Designing a minibinder against a LAGLIDADG endonuclease, one side chain at a time

The residue that stands out at this site is an acidic aspartate, sitting on a loop right after a glycine-rich helix. It belongs to the LAGLIDADG motif that gives this family of DNA-cutting enzymes its name. The target is a LAGLIDADG endonuclease from Glomeraceae, and the sequence used may be one domain of it.

Target sequence: MKSPNPQLALSPIQREILVGGLLGDLAIYRAKATHNARLYVQQGAVHKEYLNHLYSVFQNLCSSEPKWSFSLNKRNNRTYETLRFNSRSLPCFNYYREVFYPDFFRST

The binder is a helical minibinder. Starting design: DDDEEDELLRFLRRRFGFSPDMLRNMKRLLKRMRRRLRYFRSRSSSNPSIFTTPIKGVITYIYDRFVYYFGSPEVYYEILKILIR

Modelled complex:
């Protein structure tokens, strides 16, 4: 091996999954316009295998493993377990934050 | 469009026995994806520098997501028909 080649950019497959997912239930988060954006992924417990699959797709862009969280839905008094992870904040996500977050998409 | 989604949901319930929770989550996801995909398609026709929705990304994401839940190429294909036309 001549040298480490850490790719902190999206691979072709990561880009494809990211684009499709941002039309659905993936999210890009950016704290400030001067900071890099990051990927945020969350799924309910029933979909944990899918969450772990997404983590395996993006794990080279992450610094921590998925975490469990626990919440109560007040409307039906049901308890929900969710699994979530964040990527590192990286320049490769900035374009997607700009393109995928027009005001139109912020409606509930 | 809503008729196409309802038809898919009835098909999934009838053919594969999808639970109400799975159908509800599917409907919410598909509606969101269709709305957003339509937005990008409309903008790309008038401004080519605007993001062209990569159909390949949608195909890849749907394959990854729904093969895990159903193990069924038929579900994957039916969802793509709804999303891509």
């Amino acid at each position: 091996m001549k040298s480490p080649n850490p790719q902190l950019a999206l691979s072709p497959i990561q880009r494809e999954i990211l684009v499709g997912g941002l039309l659905g239930d993936l999210a890009i988060y950016r704290a400030k316009a001067t900071h890099n954006a990051r990927l945020y992924v969350q799924q309910g417990a029933v979909h944990k295998e899918y969450l772990n699959h997404l983590y395996s797709v993006f794990q080279n862009l992450c610094s921590s493993e998925p975490k469990w969280s626990f919440s109560l839905n007040k409307r039906n008094n049901r308890t929900y377990e969710t699994l979530r992870f964040n990527s590192r904040s990286l320049p490769c996500f900035n374009y997607y934050r700009e393109v995928f977050y027009p005001d139109f998409f912020r409606s509930t | 469009d809503d008729d196409e989604e309802d038809e898919l949901l009835r098909f999934l319930r009838r053919r594969f026995g999808f639970s109400p929770d799975m159908l509800r989550n599917m409907k919410r996801l598909l509606k969101r994806m269709r709305r957003r995909l339509r937005y990008f398609r409309s903008r790309s026709s008038s401004n080519p520098s605007i993001f062209t929705t990569p159909i390949k990304g949608v195909i890849t994401y749907i394959y990854d997501r729904f093969v895990y839940y159903f193990g069924s190429p038929e579900v994957y294909y039916e969802i793509l028909k709804i999303l891509i036309r």

A structure prediction model produced every structure and binding outcome below; nothing was measured in a lab.

The aspartate is the target's Asp25. In the starting model, the binder's Arg65 formed a salt bridge with it and the binder's Tyr61 hydrogen-bonded to it. Both sit on the binder's helix 3, which also reached the target's Glu16, Tyr50 and His53. Helix 2 covered the target's Leu23 and Gly24 and extended toward Val99, Phe100 and Pro102. Each round below tested one mutation on the best design so far, so try guessing each result before reading on.

Round 1. L37Q on the binder: predicted binding down vs. the best design so far. Leu37 is on helix 2 and only grazed the target's Leu23. The model gave no trustworthy placement for Gln37, so its new contacts can't be read. My inference is that a polar side chain suits a spot beside a greasy leucine less well. The starting design stayed the best.

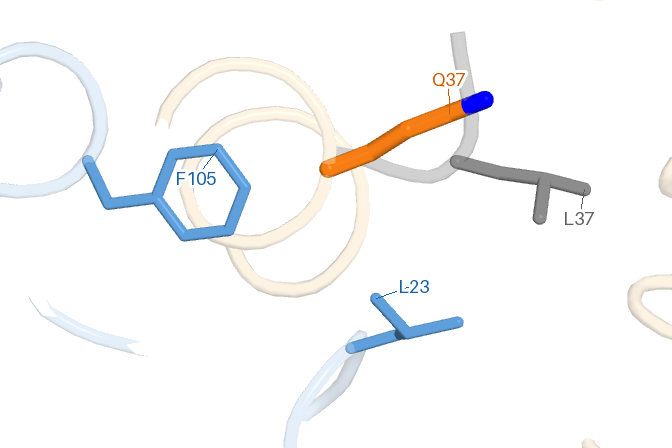
Close-up of L37Q laid onto the earlier design's pose, with the old side chain gray, the new one orange and the target's Leu23 and Phe105 blue. Here and below, any dashes link polar atoms that lie close in one sampled model; the text counts only contacts that most of the models share.

Round 2. Carrying F40M, the binder was, in relation to the best design so far, impaired in predicted binding. Phe40, on helix 2, lay against the target's Leu23, Val99 and Phe100. Methionine is also nonpolar but has no ring, and the loss of that flat aromatic surface is the likeliest reason. Where Met40 would sit was too uncertain to say. The starting design was kept.

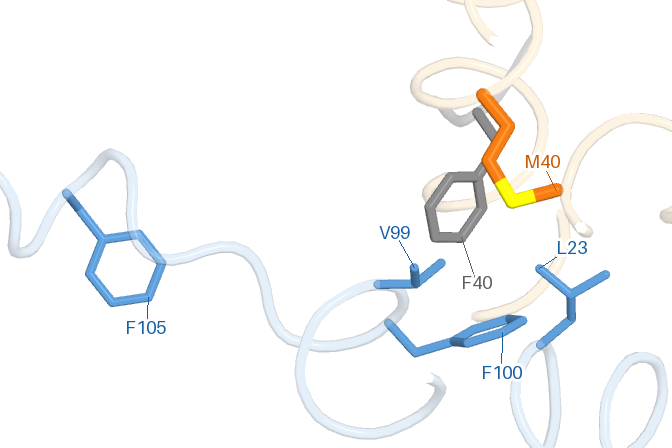
Close-up of F40M with the target's Leu23, Val99, Phe100 and Phe105.

Round 3. When introduced into this binder, R36K was predicted to impair binding to the target. From helix 2, the Arg36 side chain hydrogen-bonded to the backbone of the target's Leu22 and Gly24 and lay against Leu23. Lysine keeps the positive charge but has fewer groups for hydrogen bonding, which may be why it fell short. Its own pose was not reliable. The starting design still led.

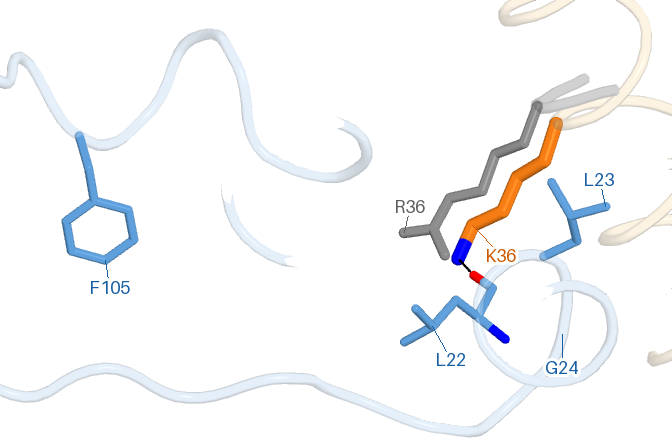
Close-up of R36K with the target's Leu22, Leu23, Gly24 and Phe105.

Round 4. Here's my read on Y68N: probably a gain in affinity, and a large one by the prediction. Tyr68, on helix 3, had rested against the target's His53, while Asn68 made no lasting contact with the target. Elsewhere, the binder's Thr53 now met Val19, Val58 met Leu23 and Tyr61 met Ile17, while Phe51 let go of Val99. Those shifts came with the gain, but the contacts don't show how position 68 caused them. Y68N was carried forward as the new best.

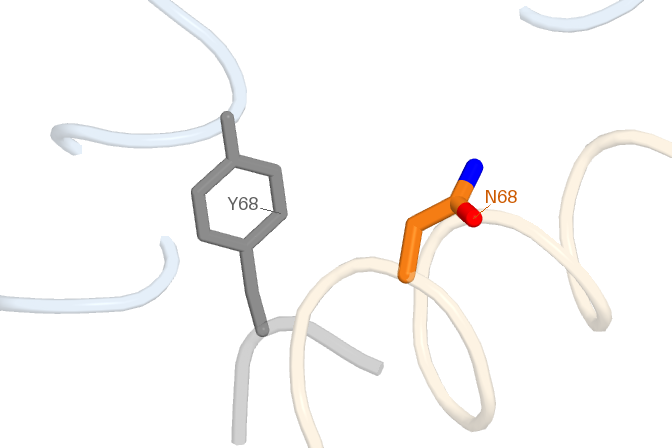
Close-up of Y68N with the old binder laid onto the new pose, where no target residue is close enough to be drawn.

Round 5. R65K was expected to weaken binding, and by a lot. Yet Lys65, on helix 3, kept both the salt bridge with the target's Asp25 and the packing against Tyr50 that Arg65 had. Elsewhere, the binder's Met33 picked up Leu23 and Thr53 lost Val19. The contacts don't account for so large a drop. The Y68N design remained the best.

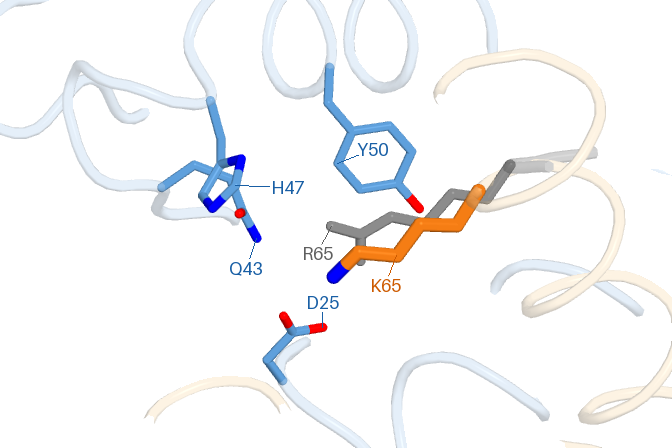
Close-up of R65K with the target's Asp25, Gln43, His47 and Tyr50.

Round 6. G57A on the binder: predicted binding far down vs. the best design so far. Gly57 sits on helix 3, just within reach of the target's Glu16, Val19 and Gly20. Alanine adds only a methyl group, but there may be little room for it here. The model could not settle on a pose for Ala57, so that stays a guess. The mutation was dropped.

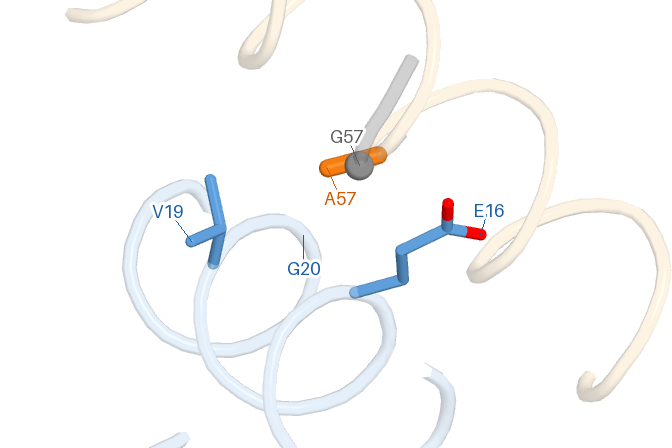
Close-up of G57A with the target's Glu16, Val19 and Gly20.

Round 7. Carrying L29F, the binder was, in relation to the best design so far, badly impaired in predicted binding. Leu29, on helix 2, sat against the target's Gly24 and Asp25. Phenylalanine is nonpolar too, but bulkier, so size is the likeliest problem. Its modelled position was not dependable. Leu29 stayed.

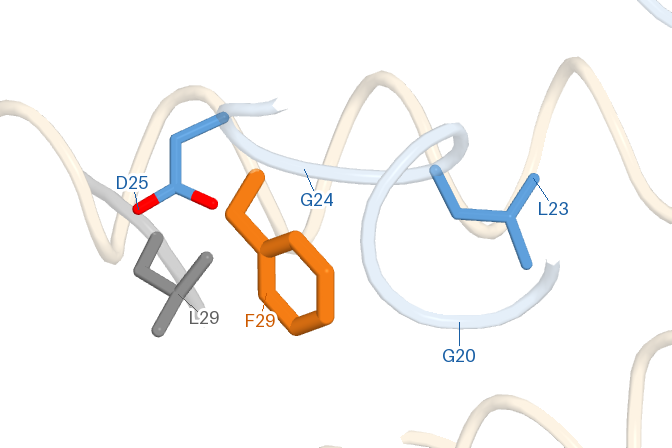
Close-up of L29F with the target's Gly20, Leu23, Gly24 and Asp25.

Round 8. When introduced into this binder, R32F was predicted to impair binding to the target severely. The Arg32 side chain, on helix 2, hydrogen-bonded to the backbone of the target's Gly24 and lay against that same glycine. Phenylalanine's side chain can't form that hydrogen bond and carries no charge, which probably explains the loss. No firm placement emerged for Phe32. The best design so far was unchanged.

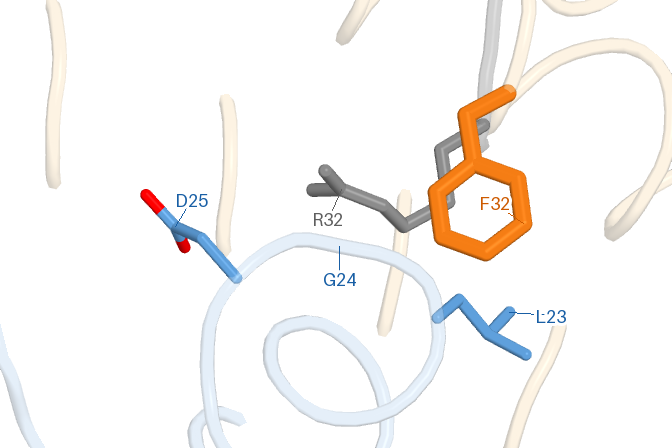
Close-up of R32F laid onto the earlier design's pose, with the target's Leu23, Gly24 and Asp25.

Round 9. Here's my read on F40L: probably a loss in affinity, and a large one by the prediction. In the Y68N design, Phe40 touched the target's Leu23 and Phe100. Leucine, like the methionine of round 2, is nonpolar without a ring, so an aromatic side chain again looks like what this spot prefers. Leu40 had no clear pose of its own. Phe40 was retained.

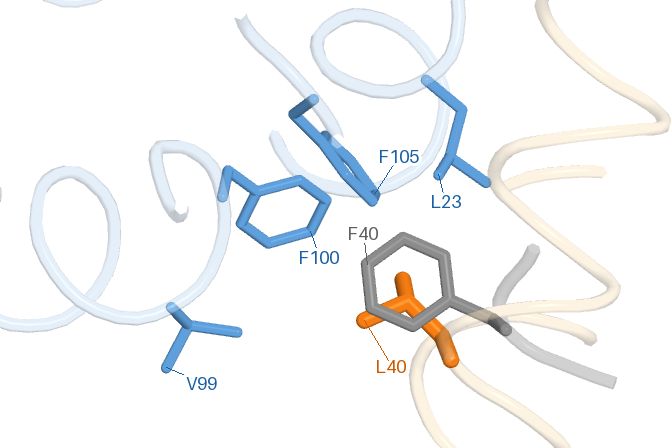
Close-up of F40L with the target's Leu23, Val99, Phe100 and Phe105.

Round 10. L29D was expected to weaken binding, again by a wide margin. This put a negative charge where Leu29 had met the target's Gly24 and Asp25. Two acids near each other should repel, which is the plain reading, though the model was unsure where Asp29 went. The mutation was not kept.

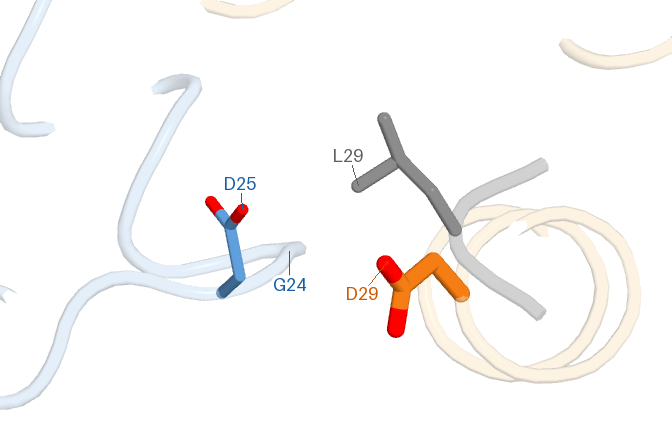
Close-up of L29D with the target's Gly24 and Asp25.

Round 11. T60N on the binder: predicted binding far down vs. the best design so far. Thr60, on helix 3, hydrogen-bonded to the target's Glu16 and packed against it. Asparagine can hydrogen-bond as well, so polarity alone doesn't explain the result, and with no reliable pose for Asn60 the contacts can't either. Thr60 stayed.

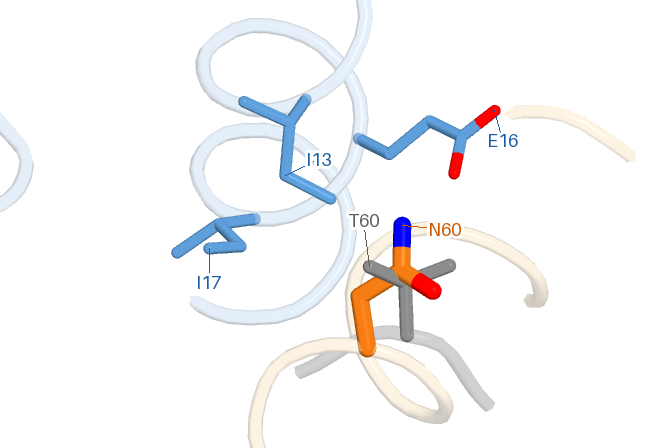
Close-up of T60N laid onto the earlier design's pose, with the target's Ile13, Glu16 and Ile17.

Round 12. Carrying V58R, the binder was, in relation to the best design so far, heavily impaired in predicted binding. Val58, on helix 3, had been touching the target's Leu23. Arginine is long and charged, a poor replacement for a small nonpolar side chain next to a leucine, I'd infer. Its contacts could not be resolved with any confidence. Val58 was kept.

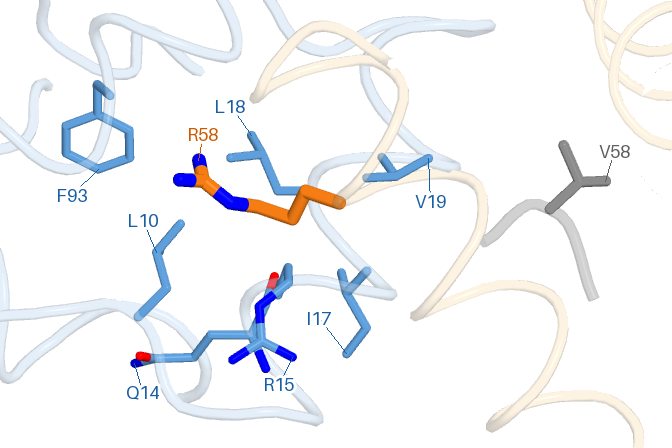
Close-up of V58R laid onto the earlier design's pose, with the target's Leu10, Gln14, Arg15, Ile17, Leu18, Val19 and Phe93.

Round 13. When introduced into this binder, R32I was predicted to impair binding to the target, by a large amount. Ile32 only skimmed the target's Leu23 and Gly24, and Arg32's hydrogen bond to the Gly24 backbone was gone. Elsewhere, the binder's Leu37 let go of Leu23 and Thr53 of Val19. As with R32F, the likely cause is losing a charged side chain that can hydrogen-bond. Arg32 stayed.

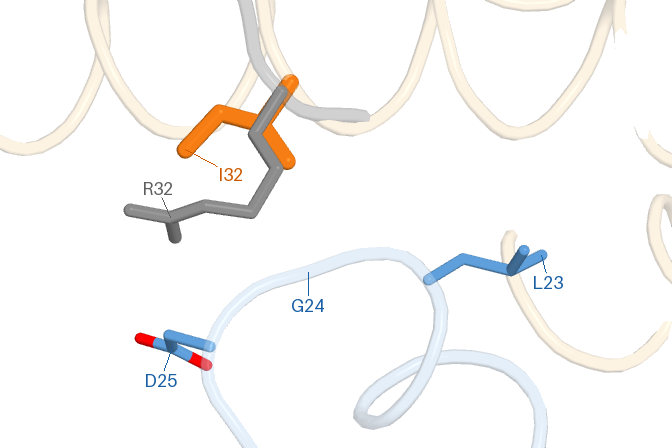
Close-up of R32I with the target's Leu23, Gly24 and Asp25.

Round 14. Here's my read on Y61Q: probably a loss in affinity, large in the prediction. Tyr61, on helix 3, packed against the target's Ile17, Gly20, Gly21 and Leu26, and hydrogen-bonded to Asp25 and Tyr50. Glutamine can still hydrogen-bond but has no ring to cover that mostly nonpolar patch, which probably hurt. Gln61 could not be placed with confidence. Tyr61 was kept.

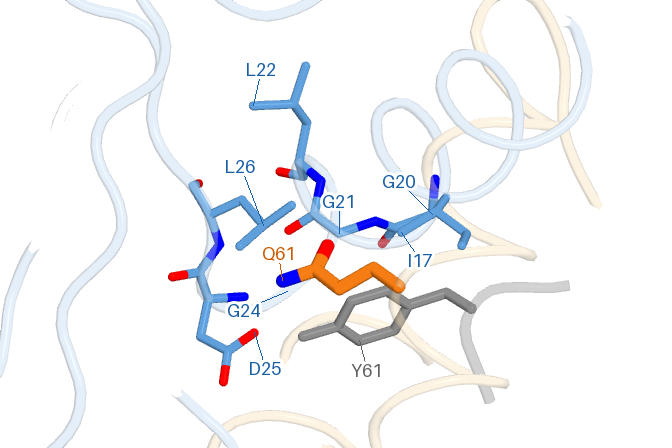
Close-up of Y61Q laid onto the earlier design's pose, with the target's Ile17, Gly20, Gly21, Leu22, Gly24, Asp25 and Leu26.

Round 15. M33Q was expected to weaken binding, also by a lot. Met33, on helix 2, rested against the target's Gly24. Glutamine is similar in length but polar, so the lost greasiness is the probable reason. The prediction left its contacts open. The Y68N design still led.

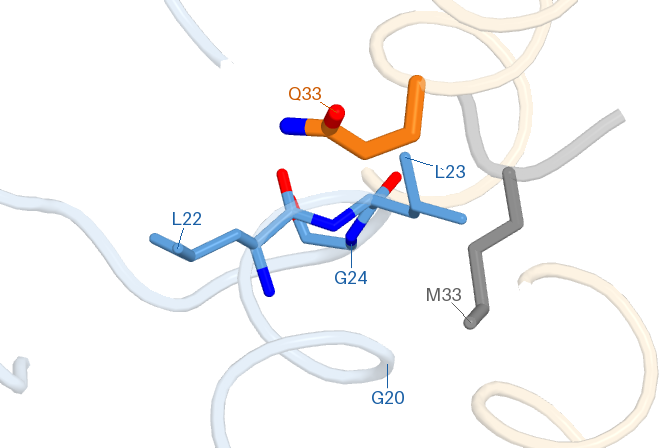
Close-up of M33Q laid onto the earlier design's pose, with the target's Gly20, Leu22, Leu23 and Gly24.

Round 16. P54L on the binder: predicted binding up vs. the best design so far, a clear step. Pro54, on helix 3, had only brushed the target's Val19 and Leu23, whereas Leu54 packed against Leu23 and Phe100. A larger nonpolar side chain meeting nonpolar neighbors is a sensible reason. The binder's Met33 also gained Leu23, while Leu29 lost Asp25, Thr53 lost Val19 and Val58 lost Leu23. P54L was carried forward.

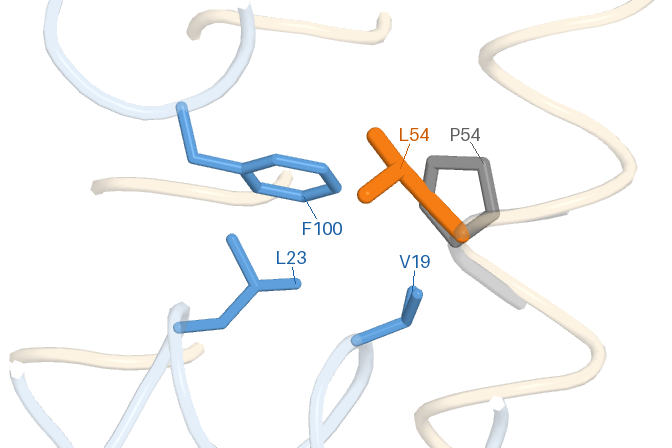
Close-up of P54L with the target's Val19, Leu23 and Phe100.

The overall best is therefore the starting design plus Y68N and P54L, predicted to bind far better than the start.

Final sequence: DDDEEDELLRFLRRRFGFSPDMLRNMKRLLKRMRRRLRYFRSRSSSNPSIFTTLIKGVITYIYDRFVNYFGSPEVYYEILKILIR

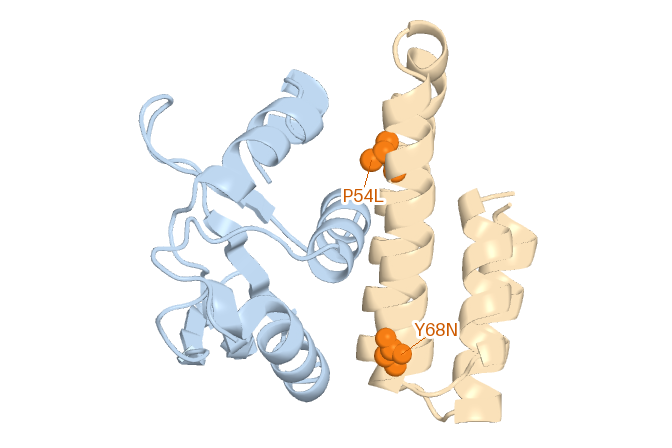
The whole final complex, with the target pale blue, the binder pale orange and the side chains that differ from the start shown as orange spheres.

So what does this target want from a binder? Around the target's Leu23 and Phe100, the predictions favor nonpolar side chains: Phe at 40, where Met and Leu both lost, and Leu at 54. Keep Met33, Leu37 and Val58 nonpolar too, since every polar or charged swap tested there lost. At 29, next to Gly24, leucine beat both a bulkier ring and an acid.

Arginines suit the glycine-rich turn and its aspartate. In the final model, Arg32 and Arg65 both form salt bridges with Asp25, while Arg32 and Arg36 also hydrogen-bond to target backbone. Lysine was no substitute at 36 or 65, though at 65 the contacts don't say why. Tyr61 should keep its ring, Thr60 its place by Glu16, and Gly57 its small size.

At 68, the predictions favor Asn over Tyr for reasons the contacts leave open. Whether the final design really binds is unknown.